Substitutions in an antibody Fv modelled against a Chloroflexota cytoplasmic protein

A loop tryptophan is the most distinctive residue of the site, which also spans strands and a helix. The target was a cytoplasmic protein from unclassified Chloroflexota, possibly just one domain of it. All structures and outcomes were computational predictions, untested by experiment.

Target: MSLGVCTIQLRLPENHSLKDKRKVLKSVIARVRNKYNVAIAELDDQDLWQLATLGVACLSNDAQQVDKVLSKVVDFIAESRLDAEILDYHIEIMPFP

Starting Fv: VH: QVQLQESGAELVRPGASVKLSCKASGYTINYQAINWVKQRPGQGLEWIGNIKPATDDTNYNQKFKDKATLTVDKSSNTAYIQLSSPTSEDSAVYYCTRYGENAYYWGQGTTLTVSA VL: DIQLTQSPALMSASPGEKVTMTCSASSSVLAVYWYQQKPRSSPKPWIYLTSNLTSGVPARFSGSGSGTSYSLTISSMEAEDAATYYCQQFFSYPFTFGGGTKLELK

This is the structural model for those sequences.
């Protein structure tokens, strides 16, 4: 079994409040969940409403499929016209258990 | 290790277009925006603009919108800035940068000299 | 455009002195970044998100501020701290830098 995790740092340039941040992140998270079989959530709780960190997780028997799925999630976010810009990302794949 | 290797110093005549390069190593130019920064002696640092490699979307500082064109060639893992109709005011060091690990990685800079 | 004004433009400090320089924004920003630049070198990331030291930055450095008013402090000047320091914001296009504070060893 392989576990893949991905952290994605976002800049949210059109946000003017924490309420705006929650709205944009809720939309990003919902769209990812609708398209990919992954766990996804906001990881940090800094009070900077123009920045966010998402965590994404995927389990499979096949390490190549885990990497492919996480890479597609990053592609999806990067190519979308959501009010979110990728600053950085990191994918790590490990044996599980 | 992430590195941005910029092209060597350039000496050009006024009016001739020039294209400066920024080659990435230690990562693939896929997602993080590549920014360009100009530094003239005595004037500090000016942000020129950035390009988002996934969509080729660009954001320009209005001051540079008619001067600079930003592109990325993913096959060569290289970002470019093209400067149109250079004048002596374009003589500066040009840096490429990208964000990562809570900091900006900076290239070493390319010195452009526009002769009189 | 958000203008960042750094003060002073030039200052000197003797070894061991406390140094404080400021970065004022023309309108509120969420945070600033600080860079150290020495002659013939690219700017080096120094402080991110107002108060966090980048890796390898000595603990004598600190950053603070919010809204329109930010500062960088060196608790005890050392010779290697002589450099030009720039603040930056990247929350509103166009991204902007301060004009710099040149810190010289007295």
């Amino acid at each position: 079994m392989s576990l893949g995790v991905c952290t994605i740092q976002l800049r949210l340039p059109e946000n003017h409040s924490l309420k705006d941040k929650r709205k944009v992140l809720k939309s990003v998270i919902a769209r990812v969940r609708n398209k990919y079989n992954v766990a996804i959530a906001e990881l940090d709780d800094q009070d900077l409403w123009q920045l966010a960190t998402l965590g994404v997780a995927c389990l499979s028997n096949d390490a190549q499929q885990v990497d492919k799925v996480l890479s597609k999630v990053v592609d999806f976010i990067a190519e979308s016209r959501l009010d979110a810009e990728i600053l950085d990302y990191h994918i790590e794949i490990m044996p599980f258990p | 290790q992430v590195q941005l290797q910029e092209s060597g110093a350039e000496l050009v005549r006024p009016g001739a277009s020039v294209k400066l390069s920024c080659k990435a190593s230690g990562y693939t130019i896929n997602y993080q925006a590549i920014n360009w920064v100009k530094q003239r002696p005595g004037q500090g640092l000016e942000w020129i603009g950035n390009i988002k490699p996934a969509t080729d979307d660009t954001n320009y500082n209005q001051k540079f919108k008619d001067k600079a064109t930003l592109t990325v060639d993913k096959s060569s893992n290289t970002a470019y800035i093209q400067l149109s109709s250079p004048t002596s005011e374009d003589s500066a060091v040009y840096y490429c940068t990208r964000y990562g690990e809570n900091a900006y990685y900076w290239g070493q800079g390319t010195t452009l000299t526009v002769s009189a | 455009d958000i203008q960042l004004t750094q003060s002073p433009a030039l200052m000197s400090a003797s070894p061991g002195e406390k140094v404080t320089m400021t970065c004022s924004a023309s309108s509120s920003v969420l945070a600033v970044y600080w860079y150290q630049q020495k002659p013939r070198s690219s700017p080096k990331p120094w402080i991110y998100l107002t108060s966090n030291l980048t890796s390898g930055v000595p603990a004598r450095f600190s950053g603070s501020g919010s809204g329109t008013s930010y500062s960088l402090t060196i608790s005890s000047m050392e010779a290697e701290d002589a450099a030009t320091y720039y603040c930056q914001q990247f929350f509103s296009y166009p991204f902007t830098f301060g004009g710099g504070t040149k810190l010289e060893l007295k």

Numbering is sequential along each chain. Antibody residues are labelled heavy-chain or light-chain; all others belong to the target. Each candidate was made from the running best, initially the starting Fv, and compared with it.

1. Heavy-chain K52->N / light-chain F95->Y reduced predicted binding. In CDR-H2, the short, neutral asparagine gave up the lysine's salt bridge and packing with E85. The CDR-L3 tyrosine hydrogen-bonded to R11, where phenylalanine had packed, apparently without compensating.

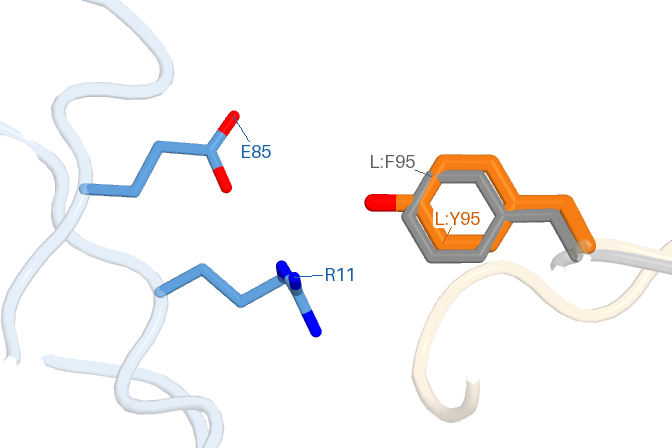
Light-chain F95->Y near R11 and E85, with the old side chain gray, the new one orange and target residues blue. Only one of the repeated predictions is pictured each time, with dashes for its possible hydrogen bonds; some don't hold up in repeat predictions, and the text doesn't count them.

2. For heavy-chain Y99->L / light-chain F95->W, the predicted effect was strongly negative. The CDR-H3 tyrosine had rested on L87 and the phenylalanine on R11. The candidate could not be placed reliably, leaving no new contacts to interpret.

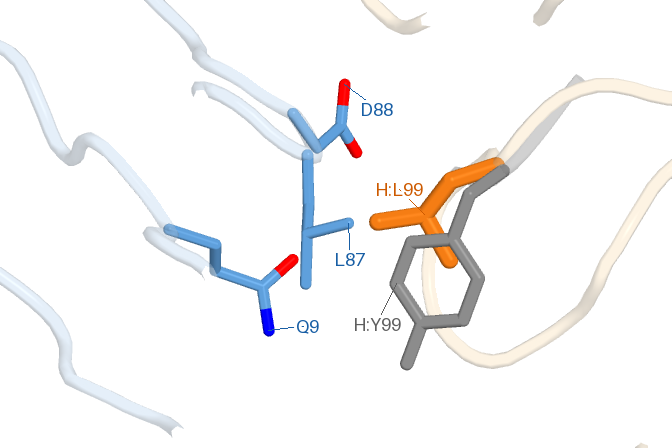
Heavy-chain Y99->L, overlaid on the earlier pose, near Q9, L87 and D88.

3. Heavy-chain Y31->H / light-chain L49->R came out ahead in the prediction and became the running best. The CDR-H1 histidine kept most of the tyrosine's packing and its hydrogen bond to helical D75, adding another to Y89, which may have helped. In CDR-L2, arginine left the leucine's contact with L51 and only grazed Q9.

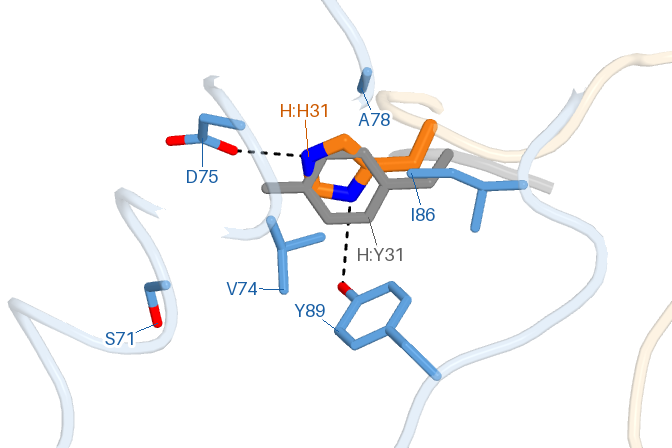
Heavy-chain Y31->H among V74, D75, A78, I86 and Y89.

4. Heavy-chain A33->E / light-chain L30->D improved predicted binding, and both were carried forward. Alanine had merely brushed E85; glutamate formed a salt bridge with R11, despite E85's like charge nearby. In CDR-L1, where leucine had packed against Q50, aspartate lay along L48, W49 and Q50 and hydrogen-bonded to the backbone of the last two. Carboxylates suit both arginine and backbone amides, so either could have contributed.

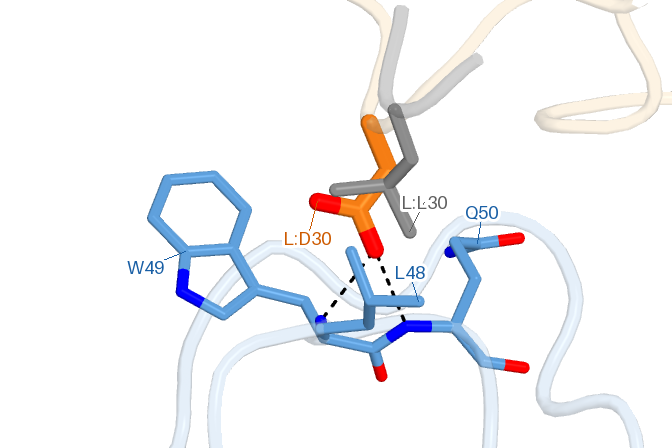
Light-chain L30->D beside L48, W49 and Q50.

5. Light-chain F90->M / light-chain S92->D fell far behind in the prediction. Methionine, like phenylalanine, made only glancing contact with R11 and Q50. Aspartate gained a hydrogen bond to H16 but brought negative charge close to E14, which serine had scarcely touched. Repulsion may have contributed, as may several lost CDR-H1 contacts.

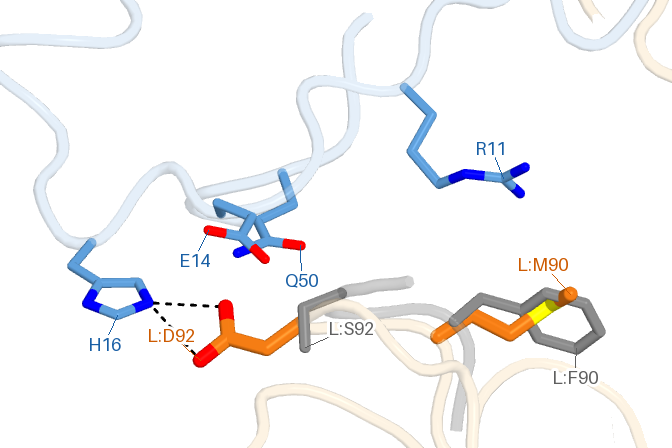
Light-chain F90->M / light-chain S92->D near R11, E14, H16 and Q50.

6. Heavy-chain K52->H / heavy-chain E101->G was predicted to be harmful. Histidine still packed on E85 but lacked the salt bridge, and glycine lost the glutamate's backbone hydrogen bond to D88. Glycine's flexibility may have loosened CDR-H3 against that strand.

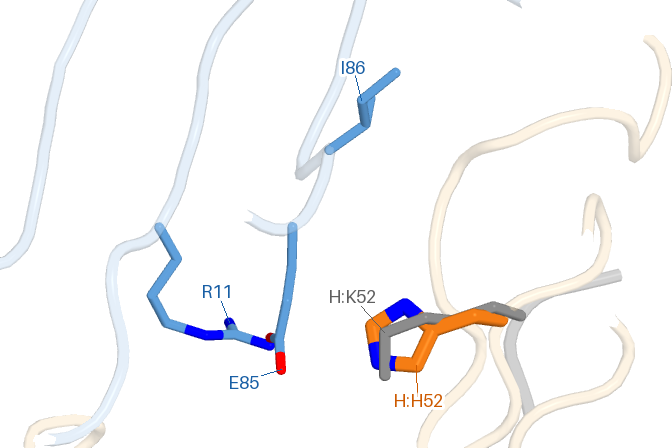
Heavy-chain K52->H near R11, E85 and I86.

7. The predicted effect of heavy-chain N30->G / heavy-chain D56->G / light-chain R49->L / light-chain F90->M was positive, giving a new running best. Neither glycine made steady contact, and the asparagine's hydrogen bond to Y89 disappeared. The restored leucine packed on L51, as arginine by then did. Methionine, unlike in candidate 5, packed on L87 and formed a backbone hydrogen bond to R11, and light-chain S92 gained a hydrogen bond to Q50. CDR-L3 may have fitted better, but no single substitution could be credited.

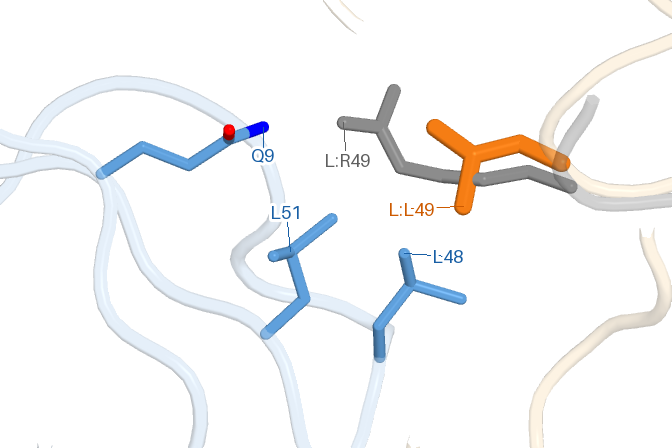
Light-chain R49->L near Q9, L48 and L51.

8. With heavy-chain Y99->F / light-chain Y93->S, predicted binding was greatly reduced. Phenylalanine still packed on L87 but had no hydroxyl for the hydrogen bond to Q9. Serine lost the other tyrosine's hydrogen bonds to R11 and E85 and its packing on P13 and E85, probably being too short to reach.

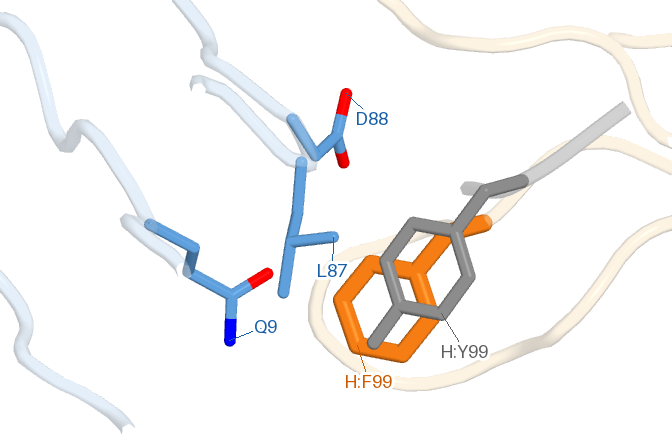
Heavy-chain Y99->F near Q9, L87 and D88.

9. Light-chain D30->T / light-chain S92->R left predicted binding essentially unchanged and was not adopted. Threonine kept the hydrogen bond to the Q50 backbone and added one to its side chain, but lost that to W49. Arginine traded serine's bond to Q50 for bonds to H16 and the N15 backbone. Gains and losses seemed to cancel.

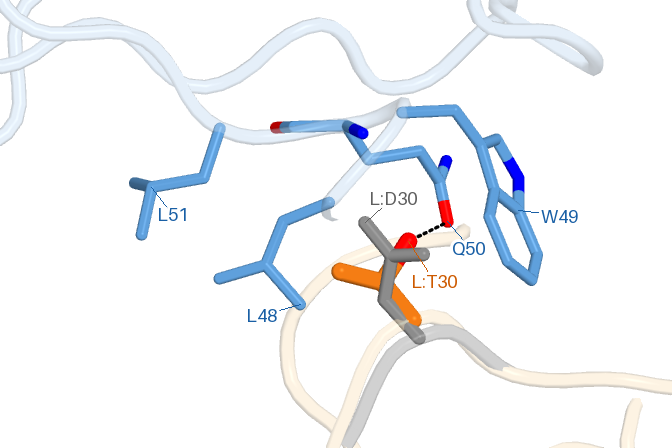
Light-chain D30->T along the segment from L48 to L51.

10. Heavy-chain N50->S / light-chain F95->W was predicted to be very harmful. Serine lost only a faint contact with R11, while tryptophan kept the packing on R11 and added P13. These contacts explained little, although elsewhere heavy-chain N102 lost its hydrogen bond to Q9.

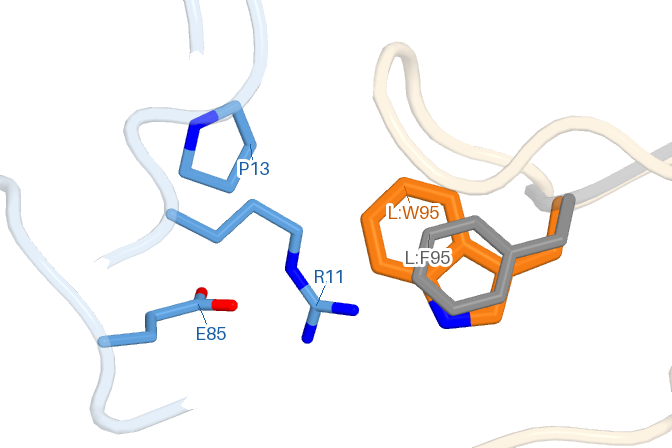
Light-chain F95->W near R11, P13 and E85.

11. Heavy-chain K52->R / heavy-chain Y99->L came out far behind in the prediction. Arginine preserved the charge but hydrogen-bonded to the backbone of A78 and S80 instead of pairing with E85. Leucine only skimmed L87, losing the tyrosine's contacts with Q9 and D88. Similar charge or hydrophobicity apparently could not replace the original geometry.

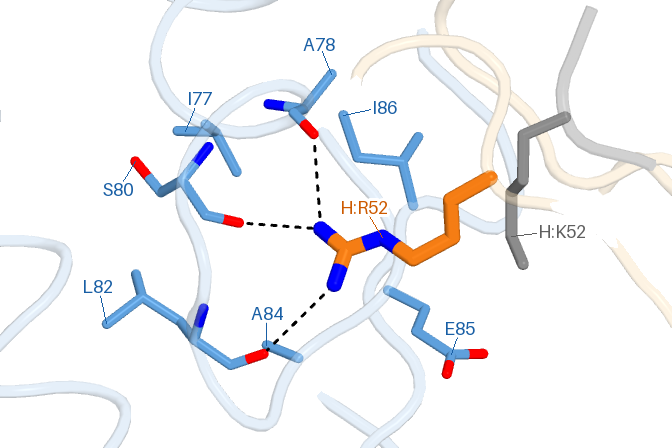
Heavy-chain K52->R near A78, S80 and E85.

12. Heavy-chain E101->Y / light-chain D30->Y had a large negative predicted effect. The first tyrosine kept the backbone hydrogen bond to D88 and packed on Q9. The second covered L48 through L51 but lost the aspartate's hydrogen bonds to that loop. The Fv shifted, perhaps to accommodate the rings, and heavy-chain Q32 let go of D88.

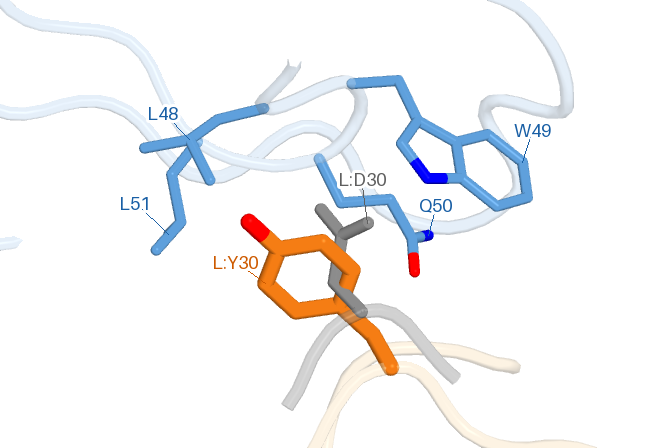
Light-chain D30->Y beside L48, W49, Q50 and L51.

13. Predicted binding dropped sharply with heavy-chain K52->H / light-chain Y93->R. Histidine again lacked the salt bridge to E85. Arginine supplied its own and still packed on P13, but lost the tyrosine's hydrogen bond to R11. Moving the ion pair to the other chain apparently did not compensate.

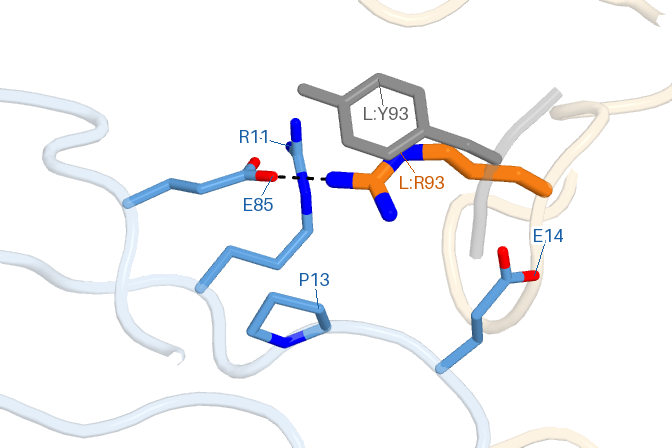
Light-chain Y93->R near R11, P13, E14 and E85.

14. Heavy-chain K52->E / light-chain F91->Y was strongly harmful in the prediction. No dependable pose emerged. Glutamate in place of lysine would be expected to repel E85, and tyrosine added a hydroxyl to a ring that had packed against R11, Q50 and L51.

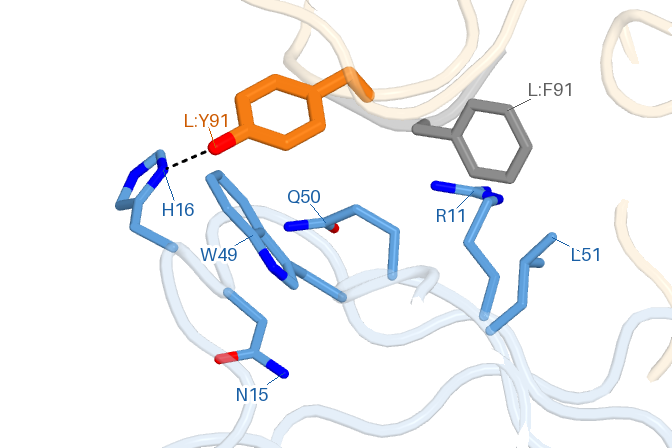
Light-chain F91->Y near R11, Q50 and L51.

15. Heavy-chain Y99->R / light-chain D30->L greatly reduced predicted binding. The placement was too uncertain to assign contacts. Arginine removed the ring that had packed on L87 and D88, and leucine, although present in the starting Fv, could not reproduce the aspartate's hydrogen bonds.

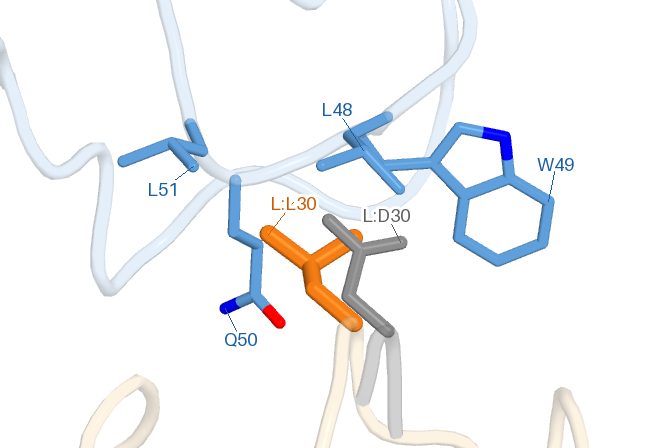
Light-chain D30->L, overlaid on the earlier pose, beside L48, W49, Q50 and L51.

16. Heavy-chain E33->S / light-chain F91->Y came out behind in the prediction. Serine exchanged the salt bridge with R11 for a hydrogen bond to E85. Tyrosine gained a backbone hydrogen bond with E14 but stopped packing on R11 and L51. The pose moved, possibly because two contacts with R11 were lost together.

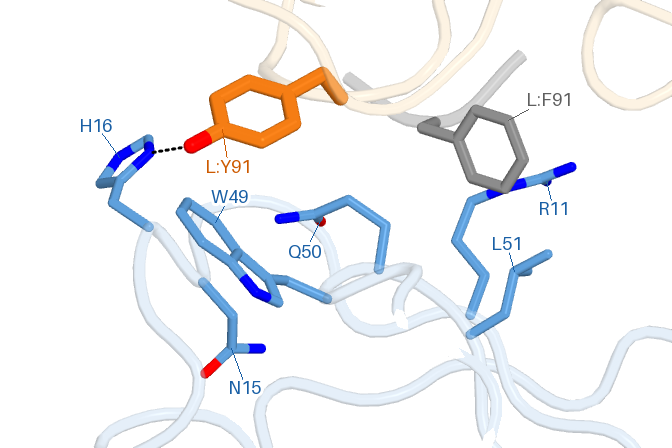
Light-chain F91->Y with R11, W49, Q50 and L51.

Candidate 7 was the best overall, far ahead of the starting Fv in the prediction, with a confidently modelled interface. It carried heavy-chain N30->G / heavy-chain Y31->H / heavy-chain A33->E / heavy-chain D56->G / light-chain L30->D / light-chain F90->M.

Final Fv: VH: QVQLQESGAELVRPGASVKLSCKASGYTIGHQEINWVKQRPGQGLEWIGNIKPATGDTNYNQKFKDKATLTVDKSSNTAYIQLSSPTSEDSAVYYCTRYGENAYYWGQGTTLTVSA VL: DIQLTQSPALMSASPGEKVTMTCSASSSVDAVYWYQQKPRSSPKPWIYLTSNLTSGVPARFSGSGSGTSYSLTISSMEAEDAATYYCQQMFSYPFTFGGGTKLELK

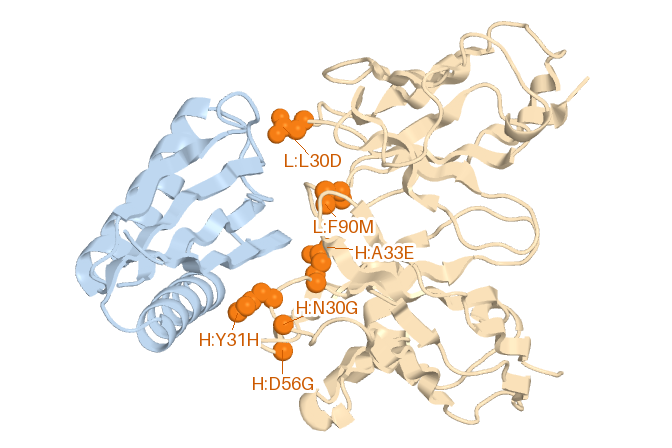
The final complex, with the target pale blue, the Fv pale orange and side chains differing from the start as orange spheres.

Since substitutions were never tested singly, preferences at individual positions remain inferences. The predictions favored complementary charges at R11 and E85, supplied by heavy-chain E33 and heavy-chain K52, with light-chain Y93 hydrogen-bonding to both target residues and light-chain F91 and light-chain F95 packing on R11. At the strands, they favored heavy-chain Y99 bridging Q9 and L87, light-chain M90 beside L87, and heavy-chain Q32 and heavy-chain E101 hydrogen-bonding to D88. The helix suited a polar ring such as heavy-chain H31, and the W49 loop a small hydrogen-bonding side chain, aspartate or perhaps threonine, at light-chain 30.

The predictions argued against replacing heavy-chain K52, heavy-chain Y99 or light-chain Y93, even conservatively where that was tried. They also disfavored enlarging either phenylalanine on R11, placing a bulky residue at light-chain 30, or bringing an acidic side chain near E14.